Supplementary Note: Stepwise changes to a computed minibinder against a RelE/ParE family toxin

A lone tryptophan on a β-strand, with arginines on the same strand and its neighbors, marks the site studied here. It belongs to a type II toxin-antitoxin system RelE/ParE family toxin from Clavibacter michiganensis; the sequence shown may be one domain of it. The binder is an 86-residue minibinder. Structures and binding effects alike are computed, plausible perhaps, but not measured.

Target sequence: MTEPDETAPIKLEKWQDATNARGDAYVAQEGRKARMTNAATEKLTRAMSRQEKGSATPGEASSVRGIVDELRVRVDDRWYRLLFKRKGDKWVTLRLIVKKTNKLDNSDVELAKKRLAEHTWS

Starting binder sequence: MENVEMTNEEYEEFEKKMKELVEEAAKKGPKSAKEYTPEEKELFKKYLPYGAVFYEDEREKNKDDKEYLDALDAFFNAFIEIAKSN

Here is the predicted structure of the unmutated complex.
């Protein structure tokens, strides 16, 4: 089994994004608003790649109250938490939270839940 | 597993402890799961998601240091075994 090296492009083939009515990905907007760096984007993308390839480290993904799942990465003393859900062989991004204190609010989970309910799987 | 939260300060202390355990494994050979103290076992069980963050960070930072990575992998295999135990 060949894994891509650090310099190879990372392609996500099984991930979808929850979108607003105009088709804009929520997590892309949230990342831009938080000024997510290239380093943070690459680390999160590698974690997402491990999920779809079935090579994720135990504990990388964890359940959030049985409602959605989360990935956590830490870059430059900032925590990036991606709320997502899997359906079959596909994954959908739902909410990106960037916090120094590494805490989820109930509103974050409720927003992800709403976006999941509205998502059309393709 | 329920949401487990650390402050940044708590994670930094956790990270320091994990690095010490990996360095010990590199120097003296890895411990089996049975050889960890009850306190360490409880820590591993409680904080598996943060153990995963630590592991991925250390693999990236030390990707060219095979001896360290071997110790890291052995340490984390024991960590996982303990975290998944009753």
């Amino acid at each position: 089994m060949t894994e891509p090296d650090e310099t190879a492009p990372i392609k996500l083939e099984k991930w979808q994004d929850a979108t607003n009515a105009r088709g804009d990905a929520y997590v892309a907007q949230e990342g831009r608003k938080a000024r997510m760096t290239n380093a943070a984007t690459e680390k999160l993308t590698r974690a997402m790649s491990r999920q779809e390839k079935g090579s994720a480290t135990p504990g990388e993904a964890s359940s959030v109250r049985g409602i959605v799942d989360e990935l956590r990465v830490r870059v430059d003393d900032r925590w990036y938490r991606l709320l997502f859900k899997r359906k079959g062989d596909k994954w959908v991004t739902l909410r990106l939270i960037v916090k120094k204190t590494n805490k989820l609010d109930n509103s974050d989970v409720e927003l992800a839940k709403k976006r999941l309910a509205e998502h059309t799987w393709s | 597993m329920e949401n487990v939260e650390m402050t940044n300060e708590e994670y930094e202390e956790f990270e320091k402890k994990m690095k010490e355990l990996v360095e010990e494994a590199a120097k003296k050979g890895p411990k089996s799961a049975k050889e960890y103290t009850p306190e360490e076992k409880e820590l591993f069980k409680k904080y598996l998601p943060y153990g995963a963050v630590f592991y991925e960070d250390e693999r990236e930072k030390n990707k060219d240091d095979k001896e360290y990575l071997d110790a890291l992998d052995a340490f984390f295999n024991a960590f996982i075994e303990i975290a998944k135990s009753n």

The tryptophan is target Trp79, flanked by target Arg72, Arg74 and Arg81. The binder's first loop runs beside target Ser63 and Arg72, its helix 1 and helix 2 cover the tryptophan, and helices 2 and 3 reach the target loop from Thr57 to Glu60. Each step below is compared with the parent, meaning the best design so far.

Step 1. The change is p.Ala52Ile, on helix 2, where the small Ala52 sits against target Gly59 and Glu60. It is predicted to diminish binding greatly, and the parent stays as it was. Ile52 still meets both residues and adds Thr57, but binder Glu12 loses its salt bridge with target Arg74, and Glu56 loses contacts with Arg50 and Thr57. The larger side chain is probably too bulky for this spot.

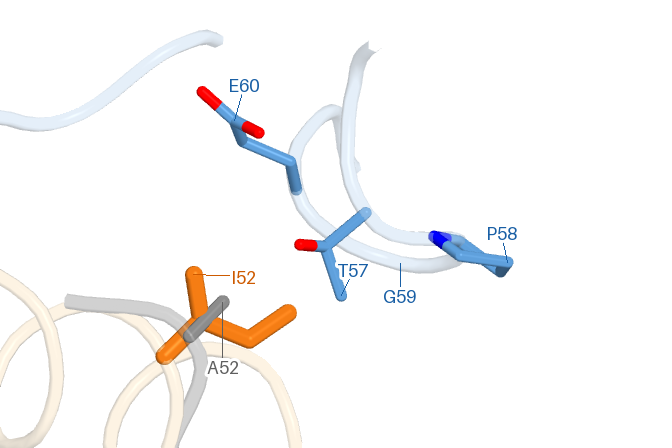
p.Ala52Ile beside target Thr57, Pro58, Gly59 and Glu60, with the old side chain gray, the new one orange and the target blue. In every panel, a dashed line is a polar contact in that particular model; the discussion ignores those that don't recur across predictions.

Step 2. The change is p.Glu5Ala, in the first loop. Glu5 forms a salt bridge with target Arg81 and lies along Lys103. Predicted affinity falls, and the change is not kept. Ala5 only grazes target Asn102 and Lys103, and binder Val4 loses its backbone hydrogen bond to Arg72. The likely reason is the loss of a negative charge among basic target residues.

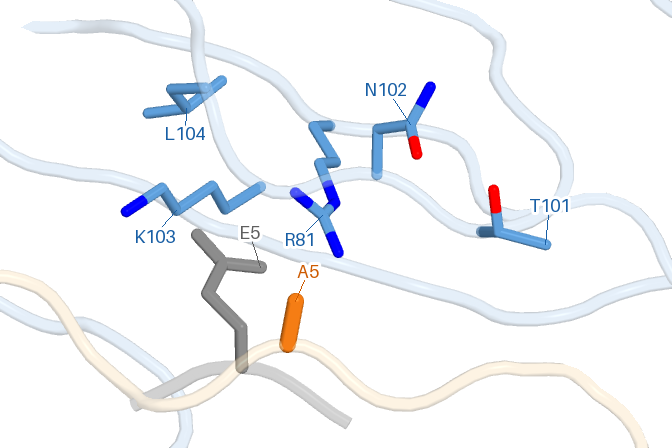
p.Glu5Ala near target Arg81, Thr101, Asn102, Lys103 and Leu104.

Step 3. The change is p.Glu12Asn, on helix 1. Glu12 pairs with target Arg74 but also sits close to the like-charged Asp77. Binding is expected to hold about level, so the parent is retained. Asn12 keeps a hydrogen bond to Arg74. Losing the salt bridge may be offset by removing the repulsion from Asp77.

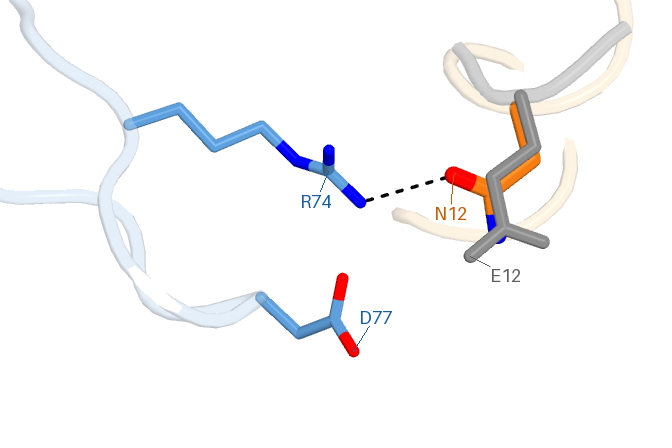
p.Glu12Asn with target Arg74 and Asp77.

Step 4. The change is p.Tyr11Glu, also on helix 1, where Tyr11 rests on target Arg74 and Trp79. This is expected to hurt binding badly, and the parent is unchanged. Glu11 does gain a salt bridge with Arg74 and a hydrogen bond to Trp79, yet binder Asn8 and Glu12 lose their bonds to those same two residues. A charged side chain probably cannot replace the aromatic surface that Tyr11 offers the tryptophan.

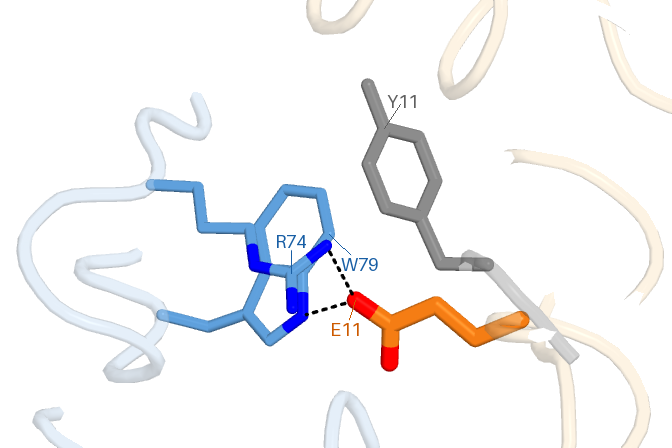
p.Tyr11Glu against target Arg74 and Trp79.

Step 5. The change is p.Pro49Ser, near the start of helix 2. Pro49 makes only light contact with target Gly59, Ser62 and Arg72. Binding is predicted to improve, and the design with Ser49 becomes the parent. Ser49 touches the same residues just as lightly. Elsewhere, binder Glu2 gains a hydrogen bond to the backbone of target Arg65, while Glu56 no longer lies against Glu60. These contacts do not clearly explain the gain.

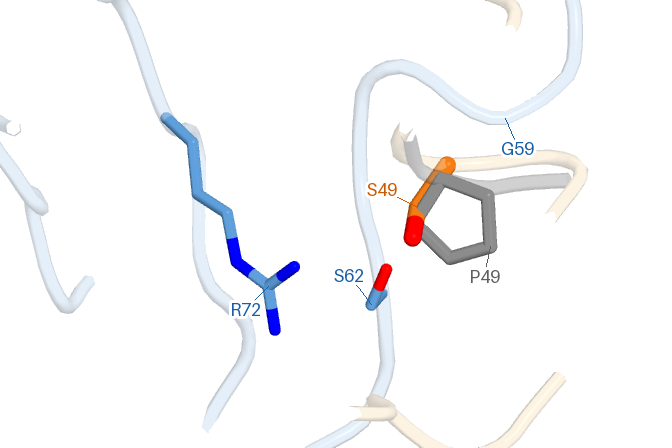
p.Pro49Ser near target Gly59, Ser62 and Arg72.

Step 6. Two changes are made together, p.Asn3Asp and p.Asp57Glu. Asn3, in the first loop, pairs backbone to backbone with target Ser63; Asp57, on helix 2, forms a salt bridge with Lys43. The pair is predicted to diminish binding greatly, and neither is carried forward. Asp3 now bridges to target Arg65 and Glu57 to Arg74, but the backbone pairing of both Met1 and Asn3 with Ser63 is gone. The new salt bridges probably do not repay that loss, though the two changes cannot be separated here.

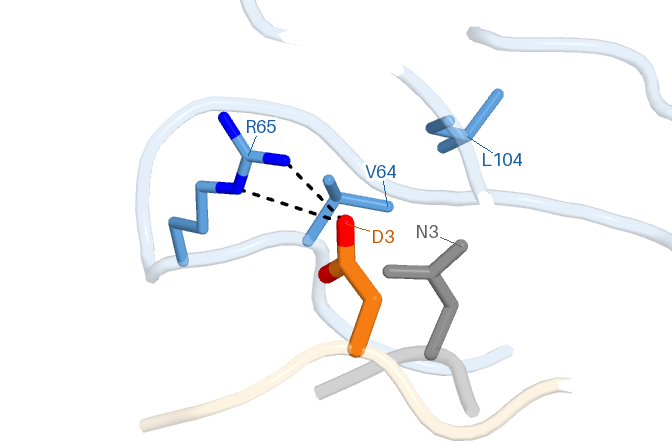
p.Asn3Asp near target Val64, Arg65 and Leu104, with the old binder laid onto the new pose.

Step 7. The change is p.Tyr50Phe, on helix 2. Tyr50 stacks against target Arg72 and Trp79 and hydrogen-bonds to Arg72 and Asn102. Predicted affinity is essentially unchanged, so Tyr50 stays. Phe50 keeps the contact with Arg72 and Trp79 and also lies against Asn102. The retained aromatic ring seems to matter more than the lost hydroxyl.

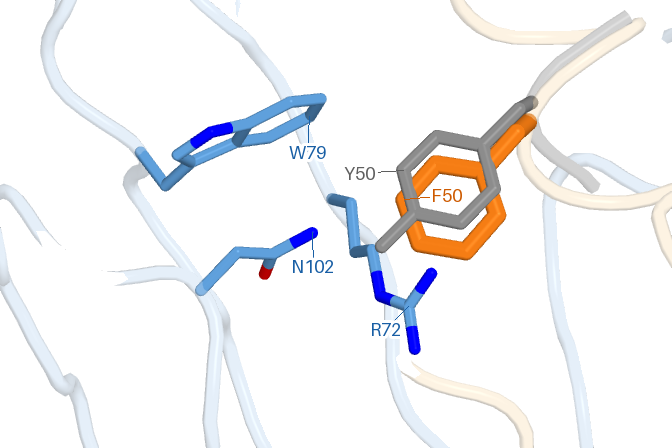
p.Tyr50Phe with target Arg72, Trp79 and Asn102.

Step 8. The change is p.Lys84Leu, near the end of helix 3, where Lys84 scarcely meets target Pro58. No real difference in binding is predicted, and Lys84 remains. Leu84 has no steady contact with the target, so this position probably lies at the rim of the interface.

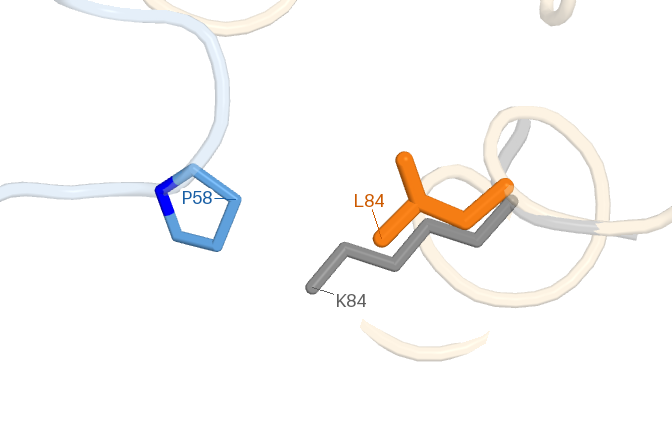
p.Lys84Leu near target Pro58.

Step 9. The change is p.Ala52Thr, returning to the helix 2 alanine beside target Gly59 and Glu60. It is expected to hurt binding severely, and Ala52 stays in the parent. Thr52 gains contact with Thr57 and a hydrogen bond to the backbone of Pro58, while binder Glu56 stops lying along Arg50. As with isoleucine, the added bulk is the likely problem.

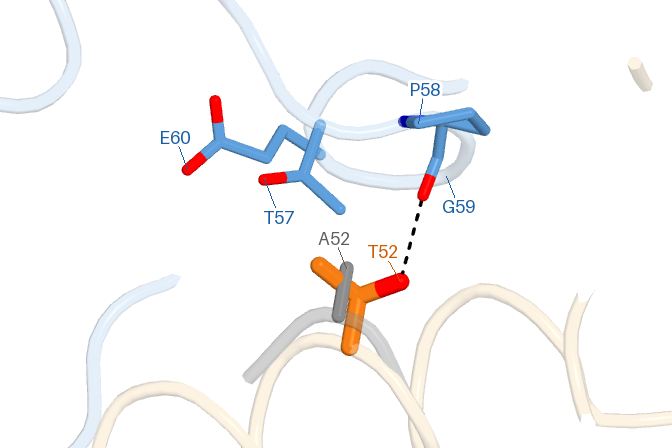
p.Ala52Thr near target Thr57, Pro58, Gly59 and Glu60.

Step 10. Two changes come together, p.Glu5Asp and p.Leu48Gln. Glu5 bridges to target Arg81 and lies on Lys103; Leu48, on helix 2, covers Pro58 and Gly59. Predicted affinity falls, and both are dropped. Asp5 still reaches Arg81 and adds Arg72 and the backbone of Leu104, whereas Gln48 keeps Gly59 but loses Pro58. Swapping a greasy side chain for a polar one beside proline may be the cost, but the pair leaves this open.

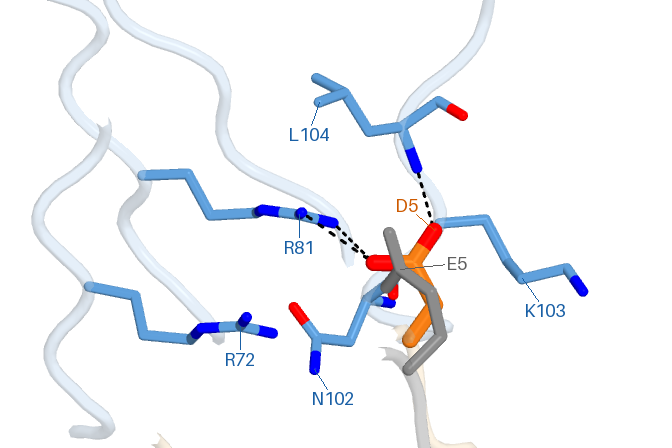
p.Glu5Asp near target Arg72, Arg81, Asn102, Lys103 and Leu104.

Step 11. The change is p.Val4Leu, in the first loop, where the backbone of Val4 hydrogen-bonds to target Arg72. Binding is predicted to weaken, and Val4 is kept. Leu4 only brushes Arg72, and the backbone pairing of binder Met1 and Asn3 with Ser63 disappears. The larger side chain may shift the loop away from its pairing.

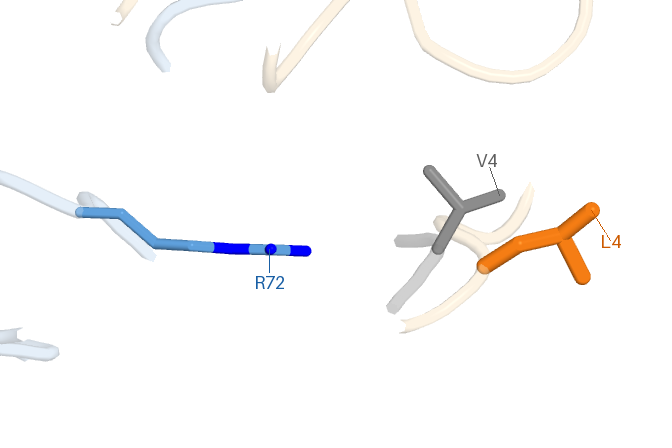
p.Val4Leu beside target Arg72.

Step 12. The change is p.Asn3Asp, this time alone; Asn3 pairs through its backbone with target Ser63. It is expected to hurt binding, and the parent stands. Asp3 gains a salt bridge with target Arg65, while Met1 and residue 3 both lose their backbone bonds to Ser63. The added charge pairing probably does not make up for the lost backbone pairing.

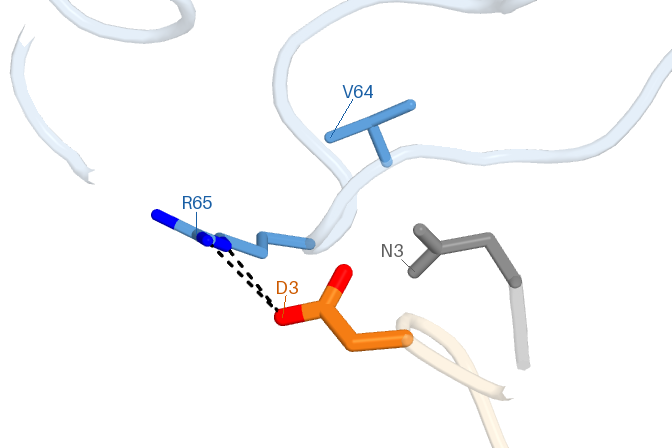
p.Asn3Asp near target Val64 and Arg65, with the old binder laid onto the new pose.

Step 13. The change is p.Asp57Asn, on helix 2, where Asp57 forms a salt bridge with target Lys43. Predicted affinity rises, and Asn57 joins Ser49 in the new parent. Asn57 hydrogen-bonds both to Lys43 and to the backbone of Arg74. Its neutral amide perhaps serves the two partners better than a charge aimed at one.

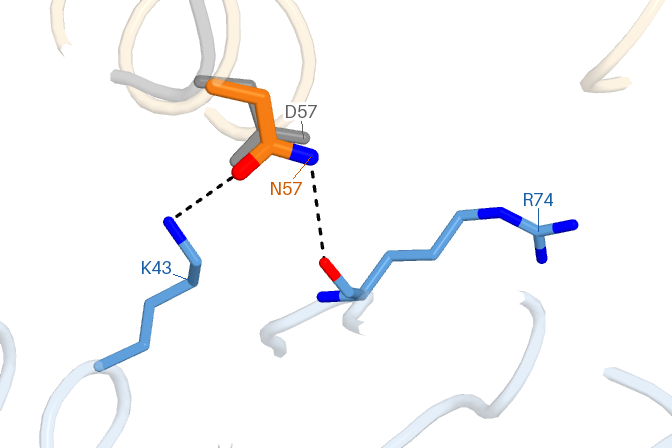
p.Asp57Asn with target Lys43 and Arg74.

Step 14. The change is p.Leu48Glu, on helix 2, where Leu48 covers target Pro58 and Gly59. It is predicted to diminish binding, and Leu48 remains. Glu48 keeps Gly59 but not Pro58. Binder Asn8 and Glu12 gain bonds to Arg74, without rescuing the design. A charged side chain is likely a poor match for proline.

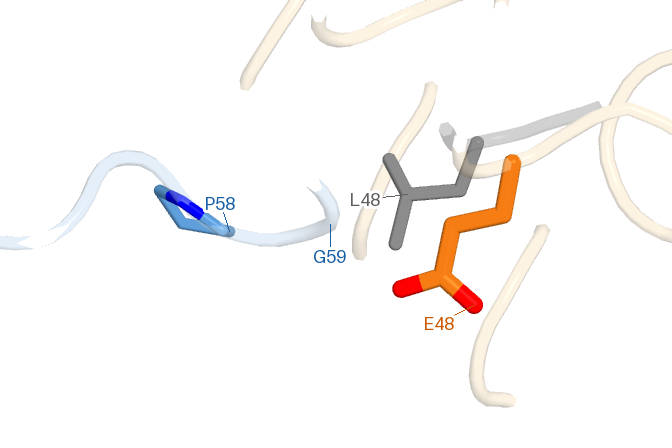
p.Leu48Glu near target Pro58 and Gly59.

Step 15. Two changes are made, p.Met6Tyr and p.Glu56Arg. The backbone of Met6 hydrogen-bonds to target Asn102; Glu56, on helix 2, bridges to Arg50 and hydrogen-bonds to Thr57, though it sits close to Glu60. Binding is expected to suffer greatly, and both are rejected. The model finds no placement reliable enough to read new contacts from. Arginine facing target Arg50 would probably repel it, but the share of each change is unknown.

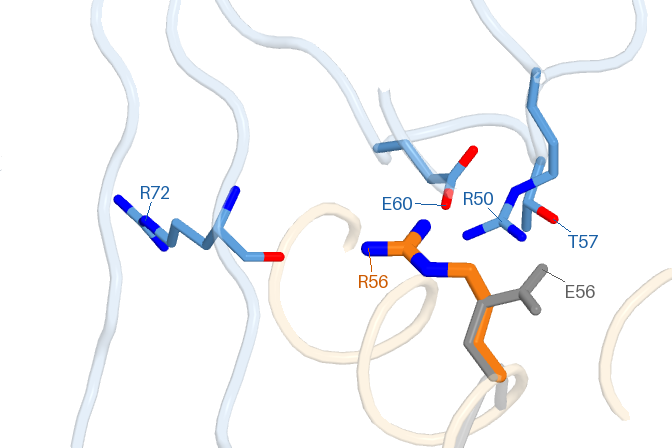
p.Glu56Arg near target Arg50, Thr57, Glu60 and Arg72, with the variant laid onto the earlier design's pose.

Step 16. Two changes are combined, p.Tyr50Phe and p.Ile80Val. Tyr50 stacks on target Arg72, Trp79 and Asn102 and hydrogen-bonds to Arg72 and Asn102; Ile80, on helix 3, sits against Pro58. Together they are predicted to boost binding, and both enter the parent alongside Ser49 and Asn57. Phe50 keeps Arg72 and Trp79, and Val80 keeps Pro58. The contacts do not show why the pair helps, nor which change is responsible.

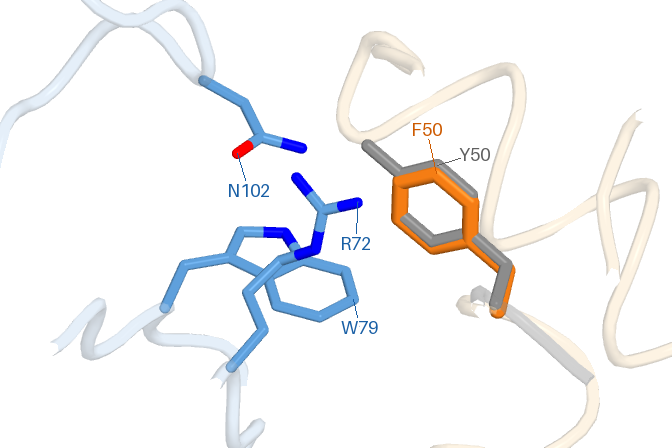
p.Tyr50Phe with target Arg72, Trp79 and Asn102.

Step 17. Two helix 2 changes are made, p.Val53His and p.Asn57Tyr. Val53 lies on target Trp79; Asn57 hydrogen-bonds to Lys43 and to the backbone of Arg74. The pair is predicted to diminish binding greatly, and the parent is untouched. His53 still meets Trp79, but Tyr57 only skims Lys43, and binder Glu60 loses its salt bridge with that lysine. The bulk of Tyr57 may be disruptive, although His53 cannot be cleared.

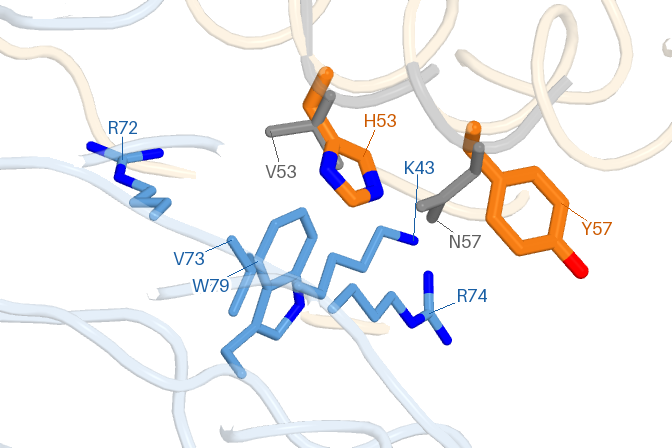
p.Val53His and p.Asn57Tyr near target Lys43, Arg72, Val73, Arg74 and Trp79.

Step 18. The change is p.Val4Pro, at the loop residue whose backbone hydrogen-bonds to target Arg72. Predicted affinity drops, and Val4 stays. Pro4 barely meets Arg72, and Met1 and Asn3 lose their backbone bonds to Ser63, even as Glu2 gains a salt bridge with Arg65. Proline's restricted backbone probably suits this pairing poorly.

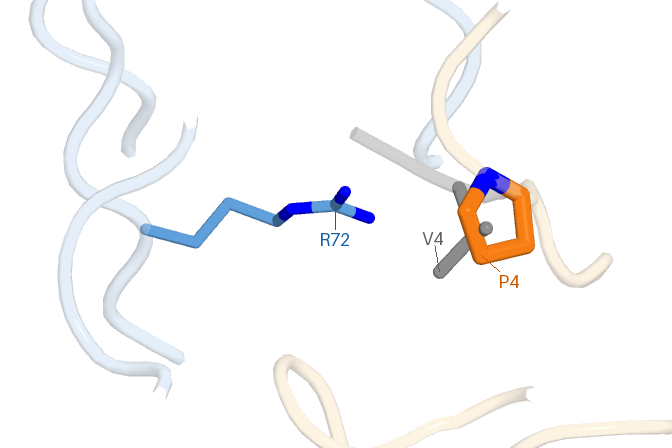
p.Val4Pro beside target Arg72.

The best design overall is therefore the parent from step 16, carrying p.Pro49Ser, p.Tyr50Phe, p.Asp57Asn and p.Ile80Val. It is predicted to bind far better than the starting design.

Final binder sequence: MENVEMTNEEYEEFEKKMKELVEEAAKKGPKSAKEYTPEEKELFKKYLSFGAVFYENEREKNKDDKEYLDALDAFFNAFVEIAKSN

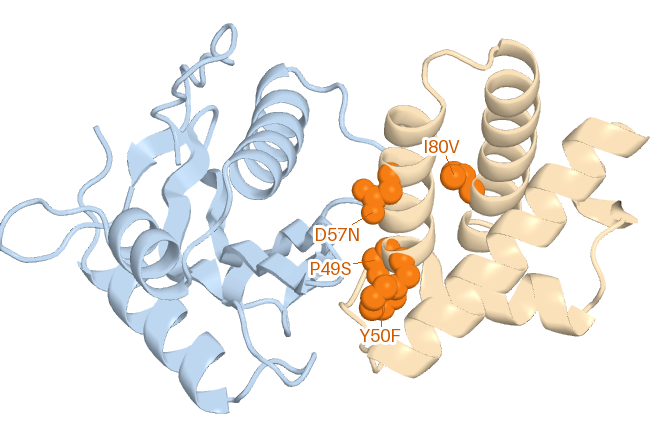
The whole final complex, target pale blue and binder pale orange, with the side chains that differ from the start as orange spheres.

What this target wants from a binder, as far as the predictions show, is an aromatic and greasy center with well-placed polar partners around it. Over target Trp79 and Arg72, they favor an aromatic ring at binder position 50, where Phe does about as well as Tyr, and Tyr rather than Glu at position 11. Against target Pro58, they favor Leu at position 48: Glu is worse alone, and Gln is worse in a pair. Val at position 80 appears only within a helpful pair. Beside target Gly59 and Glu60, position 52 should stay as small as Ala, since both Ile and Thr are predicted to cost much despite added contacts.

Around the basic residues, the predictions favor an acid at position 5 over Ala, with Glu the safer choice because Asp was tried only alongside another change. Position 12 accepts Glu or Asn. Asn is favored over Asp at position 57 near target Lys43, while Glu and Tyr there appear only in pairs that fare badly. Ser is favored over Pro at position 49, for reasons the contacts leave unclear. In the first loop, Asn3 and Val4 are best left alone, because every replacement tried loses backbone pairing with target Ser63. The main thing to avoid is buying a new salt bridge or extra bulk at the expense of that pairing or the close fit of helix 2.